# Editing a minibinder against a dual specificity phosphatase

The target was a dual specificity protein phosphatase family protein from Acidobacteriaceae.

Target sequence: MRNIYWIQHDESPRLAIVARPRGEDWLPDEMLAVKSSGIDILVSLLEPDEAVYLGLEQEAEFAHNAGLEFVSFPIPDRATPQNMAKFCKLISDLTDAIRAGKHVGAHCQGCIGRSTVITASVMIELGWNAVDALRVIEKARGCTVPDTEAQKRWILQFTACSQS

Starting minibinder: NKKKLQKKYIKERLKRRGYSEKDQEKIIKRYNKSPAIKKFREYYNKRSKNPGMTKEQVLEDAVFVSLRYLRKELKKRQ

This is the structural model for those sequences.
Amino acid sequence: MRNIYWIQHDESPRLAIVARPRGEDWLPDEMLAVKSSGIDILVSLLEPDEAVYLGLEQEAEFAHNAGLEFVSFPIPDRATPQNMAKFCKLISDLTDAIRAGKHVGAHCQGCIGRSTVITASVMIELGWNAVDALRVIEKARGCTVPDTEAQKRWILQFTACSQS
Amino acid sequence: NKKKLQKKYIKERLKRRGYSEKDQEKIIKRYNKSPAIKKFREYYNKRSKNPGMTKEQVLEDAVFVSLRYLRKELKKRQ
Repeated sequence: MRNIYWIQHDESPRLAIVARPRGEDWLPDEMLAVKSSGIDILVSLLEPDEAVYLGLEQEAEFAHNAGLEFVSFPIPDRATPQNMAKFCKLISDLTDAIRAGKHVGAHCQGCIGRSTVITASVMIELGWNAVDALRVIEKARGCTVPDTEAQKRWILQFTACSQS
Repeated sequence: NKKKLQKKYIKERLKRRGYSEKDQEKIIKRYNKSPAIKKFREYYNKRSKNPGMTKEQVLEDAVFVSLRYLRKELKKRQ
């Protein structure tokens, strides 16, 4: 099973970047391991064609069989959310879940870019300023995040959905 | 270095499927002579300049995509 990068900002972190699960034959075991690590809600940011060529067509099925809630929110690779109304609905649902004590993990393909966009947005919705959110996510992931300058500028300009 | 990692990831996937070491070497030889190599190169070249992925991640994914291609080609011929 690939890594879970808990975004540590207190003793009980509820938000993580999840390394992309291995597909096909490994997928059932990968989903069980994600659940066993403490994730309750798994968000995939993959586009459908990415999921297909990575062998993740059945990710939702195996996630549910493992006891995970599964959410698909496709974002084009190296890009940012394209529908802000749907994005804010997602962010609101994820922050509500975190406030209720649930643990949320997000993955994309390389888990540096799109995964940072989502996790940073959740943190900003919970009250973080964007610079501090990126610093904590970078520390958790162990490398520079996000993936592109456009994604970084988008995060730095993002205003909490509840305040818009 | 890249060839060693490619072979490592191929063996890892084949071991997961239950192939013996002898059969793994057989399949690797077939893979290297098949259209799967083209599939590997196409994916790797396309994704290797993506700053959101490490070279190792791209290599592992290229192995997966190309092995999946080879397996499906062989299944169609049976």

All structures and binding effects here were computed rather than measured, and may be mistaken.

## 1. K39E

The starting design served as the first reference, meaning the best design so far. Its K39, in helix 3, made no lasting contact with the target. The K39E variant outperformed it in silico and became the reference. E39 formed a hydrogen bond to target Y53, and binder Y43 gained contact with target L54. Unlike lysine, glutamate readily accepts a hydrogen bond from a tyrosine hydroxyl, which may explain the gain.

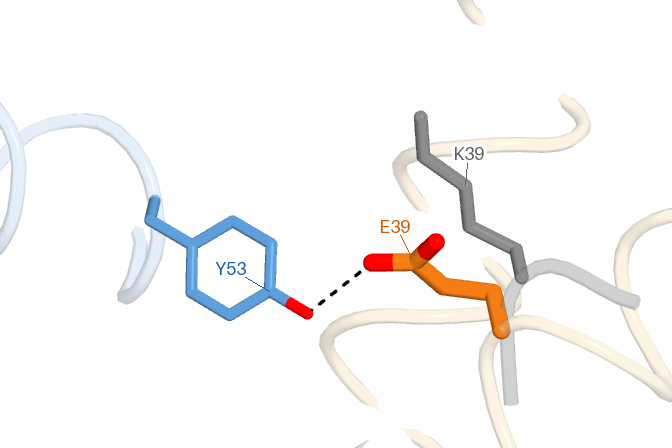
K39E beside target Y53, with the old side chain in gray, the new one in orange and target residues in blue. Throughout, dashed lines are the polar contacts of just the one model drawn; the discussion ignores those that don't recur across predictions.

## 2. E60Y

Binder E60, in helix 4, formed salt bridges with target R2 and R22. With tyrosine there, the variant underperformed by a wide margin in silico. It could not be placed reliably on the target, perhaps because a bulky neutral ring could not replace an acid between two arginines.

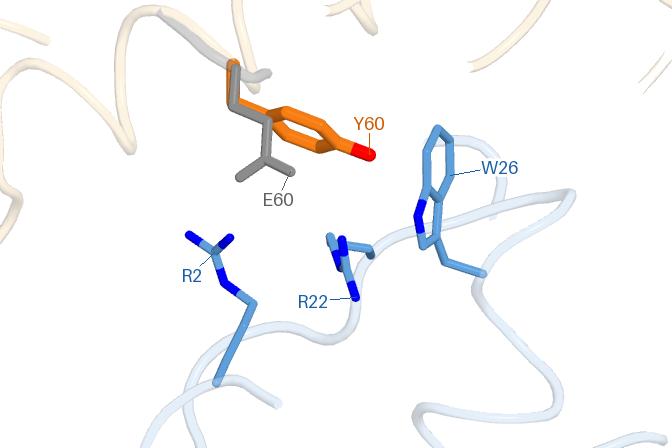
E60Y with target R2, R22 and W26.

## 3. R68W

Further along helix 4, R68 lay against target E24, formed salt bridges with E24 and E57, and hydrogen-bonded to the backbone of target V52. R68W badly underperformed the reference in silico. No dependable binding geometry emerged. Tryptophan probably suited this acidic patch poorly, having no positive charge.

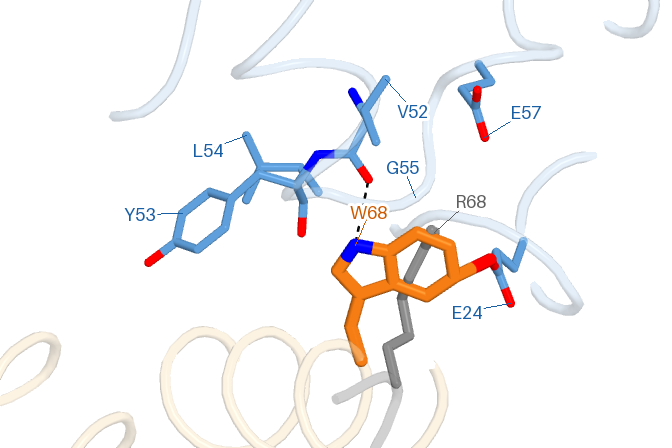
R68W with target E24, V52 to G55, and E57.

## 4. R68Y

Tyrosine next replaced the same arginine, the partner of target E24, E57 and V52. This variant also fell far short in silico, and its placement was uncertain. Both aromatic results suggested that the site needed arginine's charge and flexible reach.

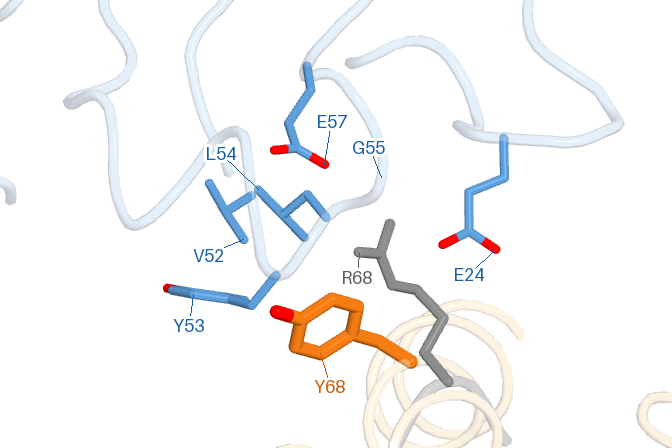
R68Y with target E24, V52 to G55, and E57.

## 5. E60K

This edit reversed the charge of the binder glutamate that bridged target R2 and R22. In silico, the variant underperformed severely. The complex could not be modelled with confidence. Lysine may have been repelled by the arginines, although E60Y suggested that losing the acid was costly even without repulsion.

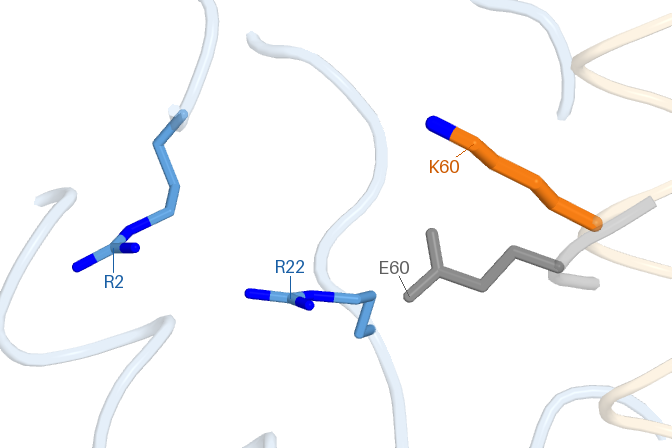
E60K with target R2 and R22.

## 6. R13G

In the reference, R13 of helix 1 rested against target W26. Replacing it with glycine gave a variant that underperformed heavily in silico. No trustworthy arrangement of the two proteins remained. Glycine removed the side chain covering the indole ring and may also have loosened the helix; the two effects could not be separated.

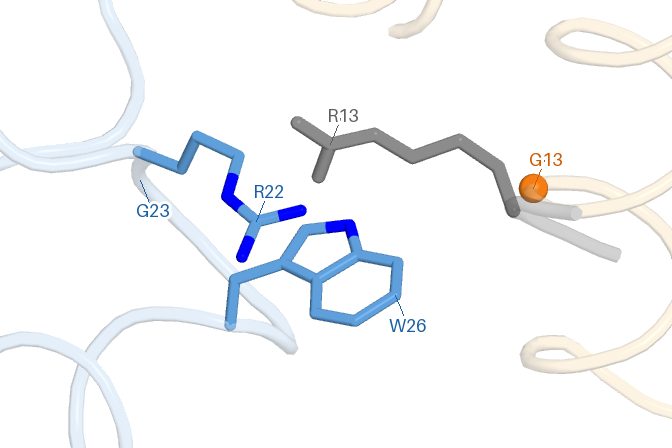
R13G with target R22, G23 and W26.

## 7. F64E

Binder F64, in helix 4, sat against target G23, E24, L54 and G55. The F64E variant underperformed in silico. Its glutamate only grazed G23 and E24 and no longer reached L54 or G55. The likely costs were lost nonpolar contact and a negative charge beside target E24.

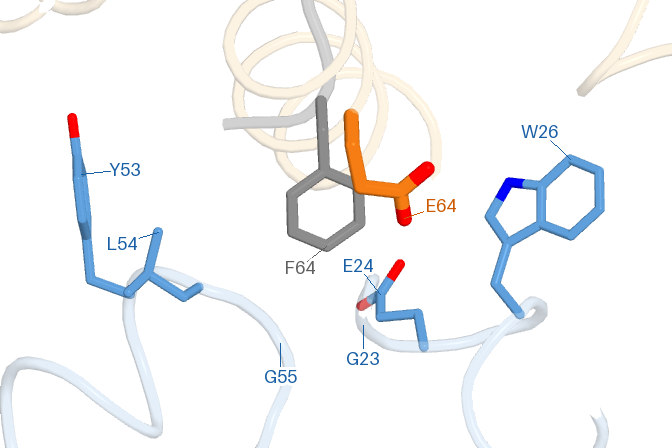
F64E with target G23, E24, W26 and Y53 to G55.

## 8. R47G

R47, in binder helix 3, made a salt bridge with target D77 and leaned on target Q109. Cutting it back to glycine led the variant to underperform in silico. G47 kept neither contact, suggesting that a side chain was useful here, though not revealing whether charge, bulk or helix stability mattered most.

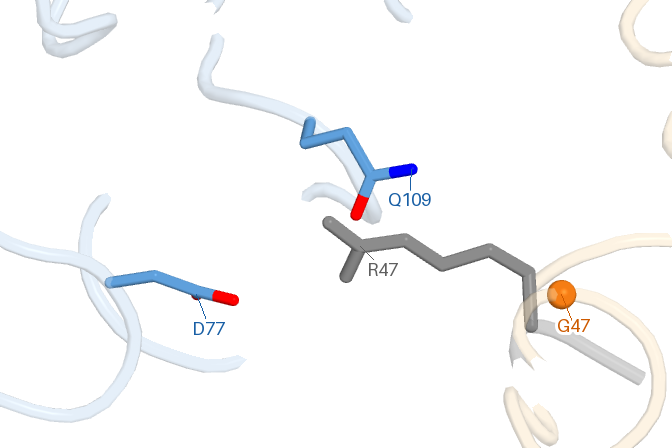
R47G with target D77 and Q109.

## 9. F64Y

This edit added a hydroxyl to the binder ring that contacted target G23, E24, L54 and G55. The variant greatly underperformed the reference in silico. Its position on the target was unresolved, so contacts offered no explanation. Possibly the site had no room or hydrogen-bond partner for the hydroxyl.

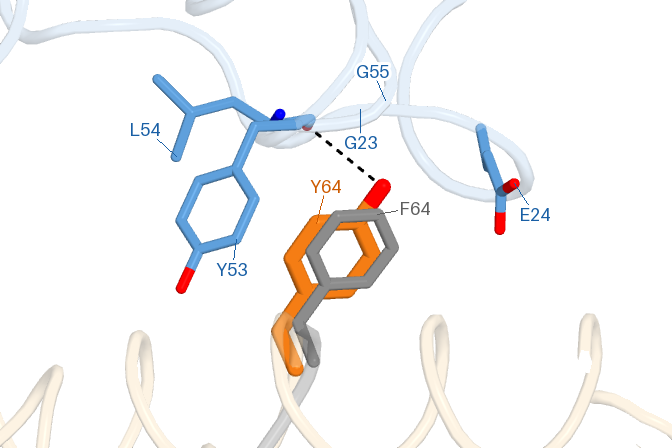
F64Y with target G23, E24 and Y53 to G55.

## 10. N50E

N50, in the binder loop after helix 3, only brushed target G110 and I112. In silico, N50E underperformed. The glutamate found no persistent partner. Such faint contacts did not explain the loss well, but asparagine may have suited the loop's shape better.

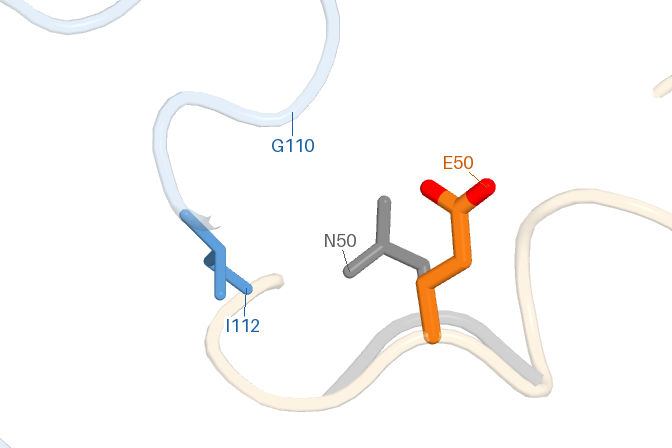
N50E with target G110 and I112.

## 11. R47Y

Tyrosine replaced binder R47, which still paired with target D77 and touched target Q109. The variant outperformed the reference by a large margin in silico and took its place, carrying K39E and R47Y forward.

Y47 lay against Q109 without the salt bridge. Elsewhere, binder R13 gained a salt bridge to target D25, binder Y43 a hydrogen bond to target R20, and binder Q57 contact with target R2. Taken with R47G, this suggested that position 47 needed bulk against Q109 more than charge, and that the ring helped the wider interface settle.

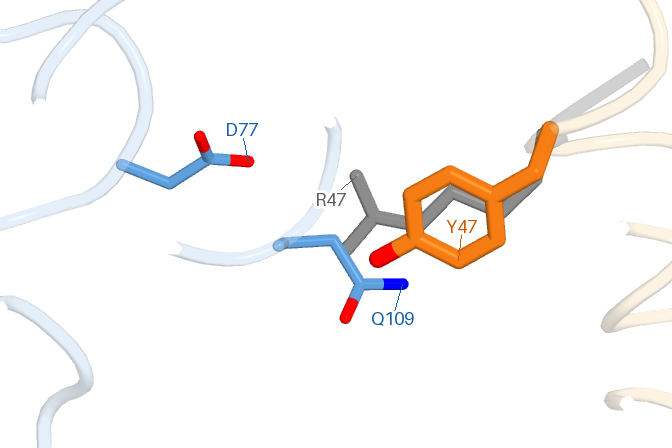
R47Y with target D77 and Q109.

## 12. P51E

P51, in the binder loop, nestled against target I112. The glutamate variant underperformed the new reference in silico. E51 touched target C143 instead, while binder R13 lost its salt bridge to target D25 and binder Y43 its hydrogen bond to target R20. Proline probably provided both a nonpolar partner for I112 and a stiffer loop.

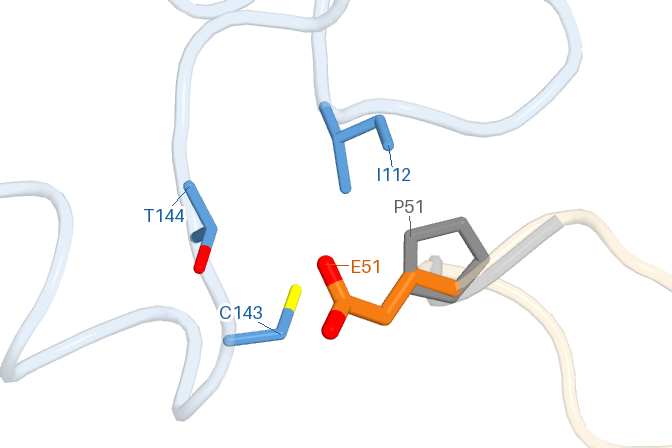
P51E with target I112, C143 and T144.

## 13. F64M

Methionine replaced the binder phenylalanine lying across target G23, E24, L54 and G55. This variant outperformed in silico and became the reference, adding F64M to K39E and R47Y.

M64 kept the same partners. Binder N50 gained a hydrogen bond to target Q109, and the backbone of binder Q57 gained one to target R2. Meanwhile, binder R17, E39 and Y43 lost polar links to target E24, Y53 and R20, respectively. This mixed exchange did not clearly explain the gain, but a flexible nonpolar chain plausibly fitted better than either ring or a charged glutamate.

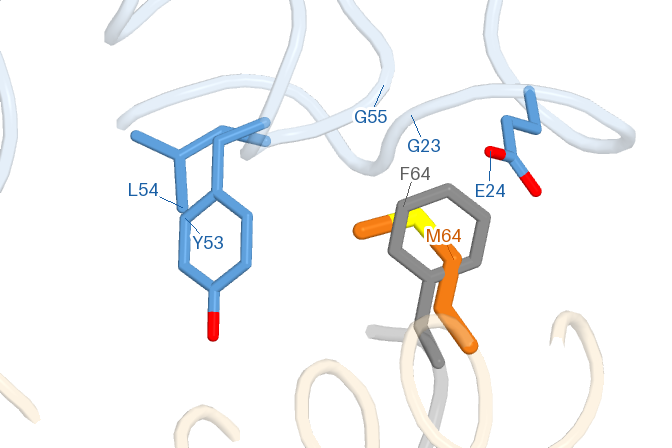
F64M with target G23, E24 and Y53 to G55.

## 14. E12D

Binder E12, in helix 1, made only glancing contact with target W26. The E12D variant ran about level with the reference in silico and was not kept. Aspartate touched W26 just as lightly, consistent with a peripheral position.

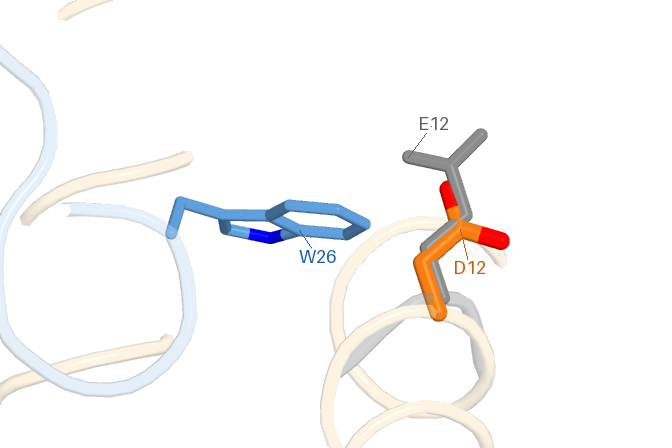
E12D with target W26.

## 15. D61N

D61, in binder helix 4, formed salt bridges with target R2 and R20. Exchanging the acid for its amide produced a variant that underperformed in silico.

N61 retained only a hydrogen bond to R20. Binder Q57 lost its hold on target R2, and binder N50 its bond to target Q109. New hydrogen bonds from binder Y47 to Q109 and binder R68 to the target V52 backbone apparently did not compensate. The negative charge was probably needed to engage both arginines.

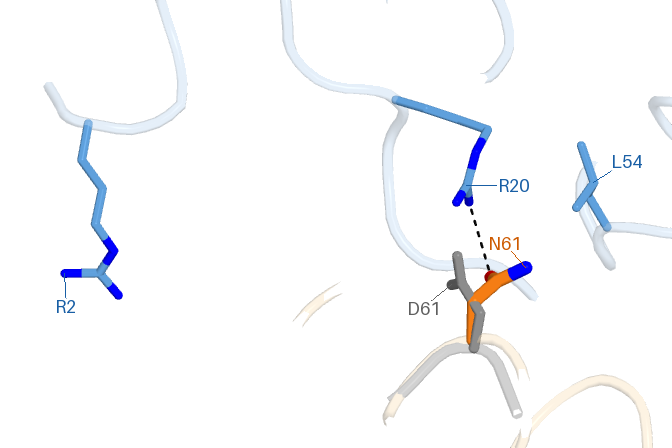
D61N with target R2, R20 and L54.

## 16. Q57E

Binder Q57, in helix 4, lay against target R2 and hydrogen-bonded to it through its own backbone. In silico, Q57E roughly matched the reference and was not adopted. The glutamate preserved both interactions but added no salt bridge, which may be why its charge brought no benefit.

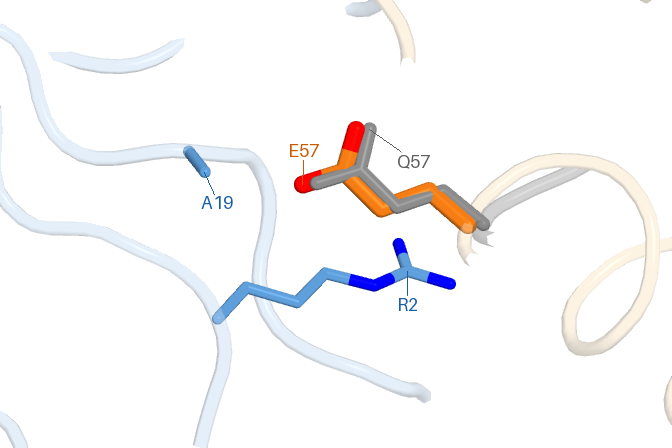
Q57E with target R2 and A19.

## What the target wants from a binder

The best design combined K39E, R47Y and F64M. It far outperformed the starting design in silico, and its interface was predicted with confidence.

Final minibinder: NKKKLQKKYIKERLKRRGYSEKDQEKIIKRYNKSPAIKEFREYYNKYSKNPGMTKEQVLEDAVMVSLRYLRKELKKRQ

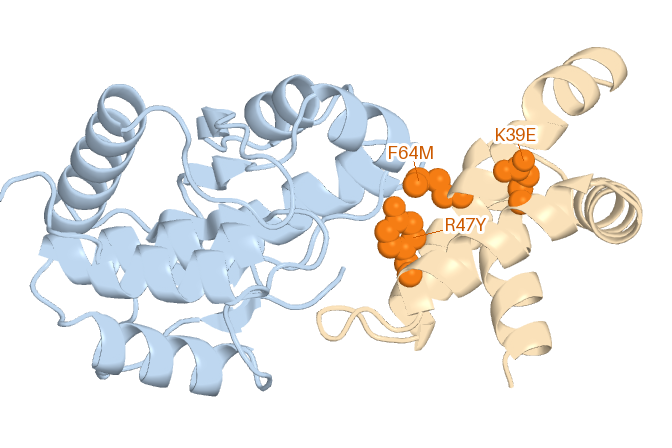
The final complex, with the target in pale blue, the binder in pale orange and side chains that differ from the start as orange spheres.

The predictions favored acids at binder positions 60 and 61, facing target R2, R20 and R22, although E60 ended with contact to R22 rather than a salt bridge. They favored arginine at 68 against target E24, and at 13 against target D25 and W26. Binder R16, R17 and R71 also paired with target acids, while Y43 and V65 covered target Y53, but none of these was varied.

Among the residues tried, the models preferred tyrosine at 47 against target Q109, methionine at 64 across target G23, E24, L54 and G55, and the original N50 and P51 in the loop. Glutamate at 39 helped when introduced, though its hydrogen bond did not persist. Positions 12 and 57 tolerated conservative edits.

The predictions argued against removing the negative charge at 60 or 61, aromatic rings at 68, glycine at 13 or 47, tyrosine at 64, and glutamate at 50, 51 or 64.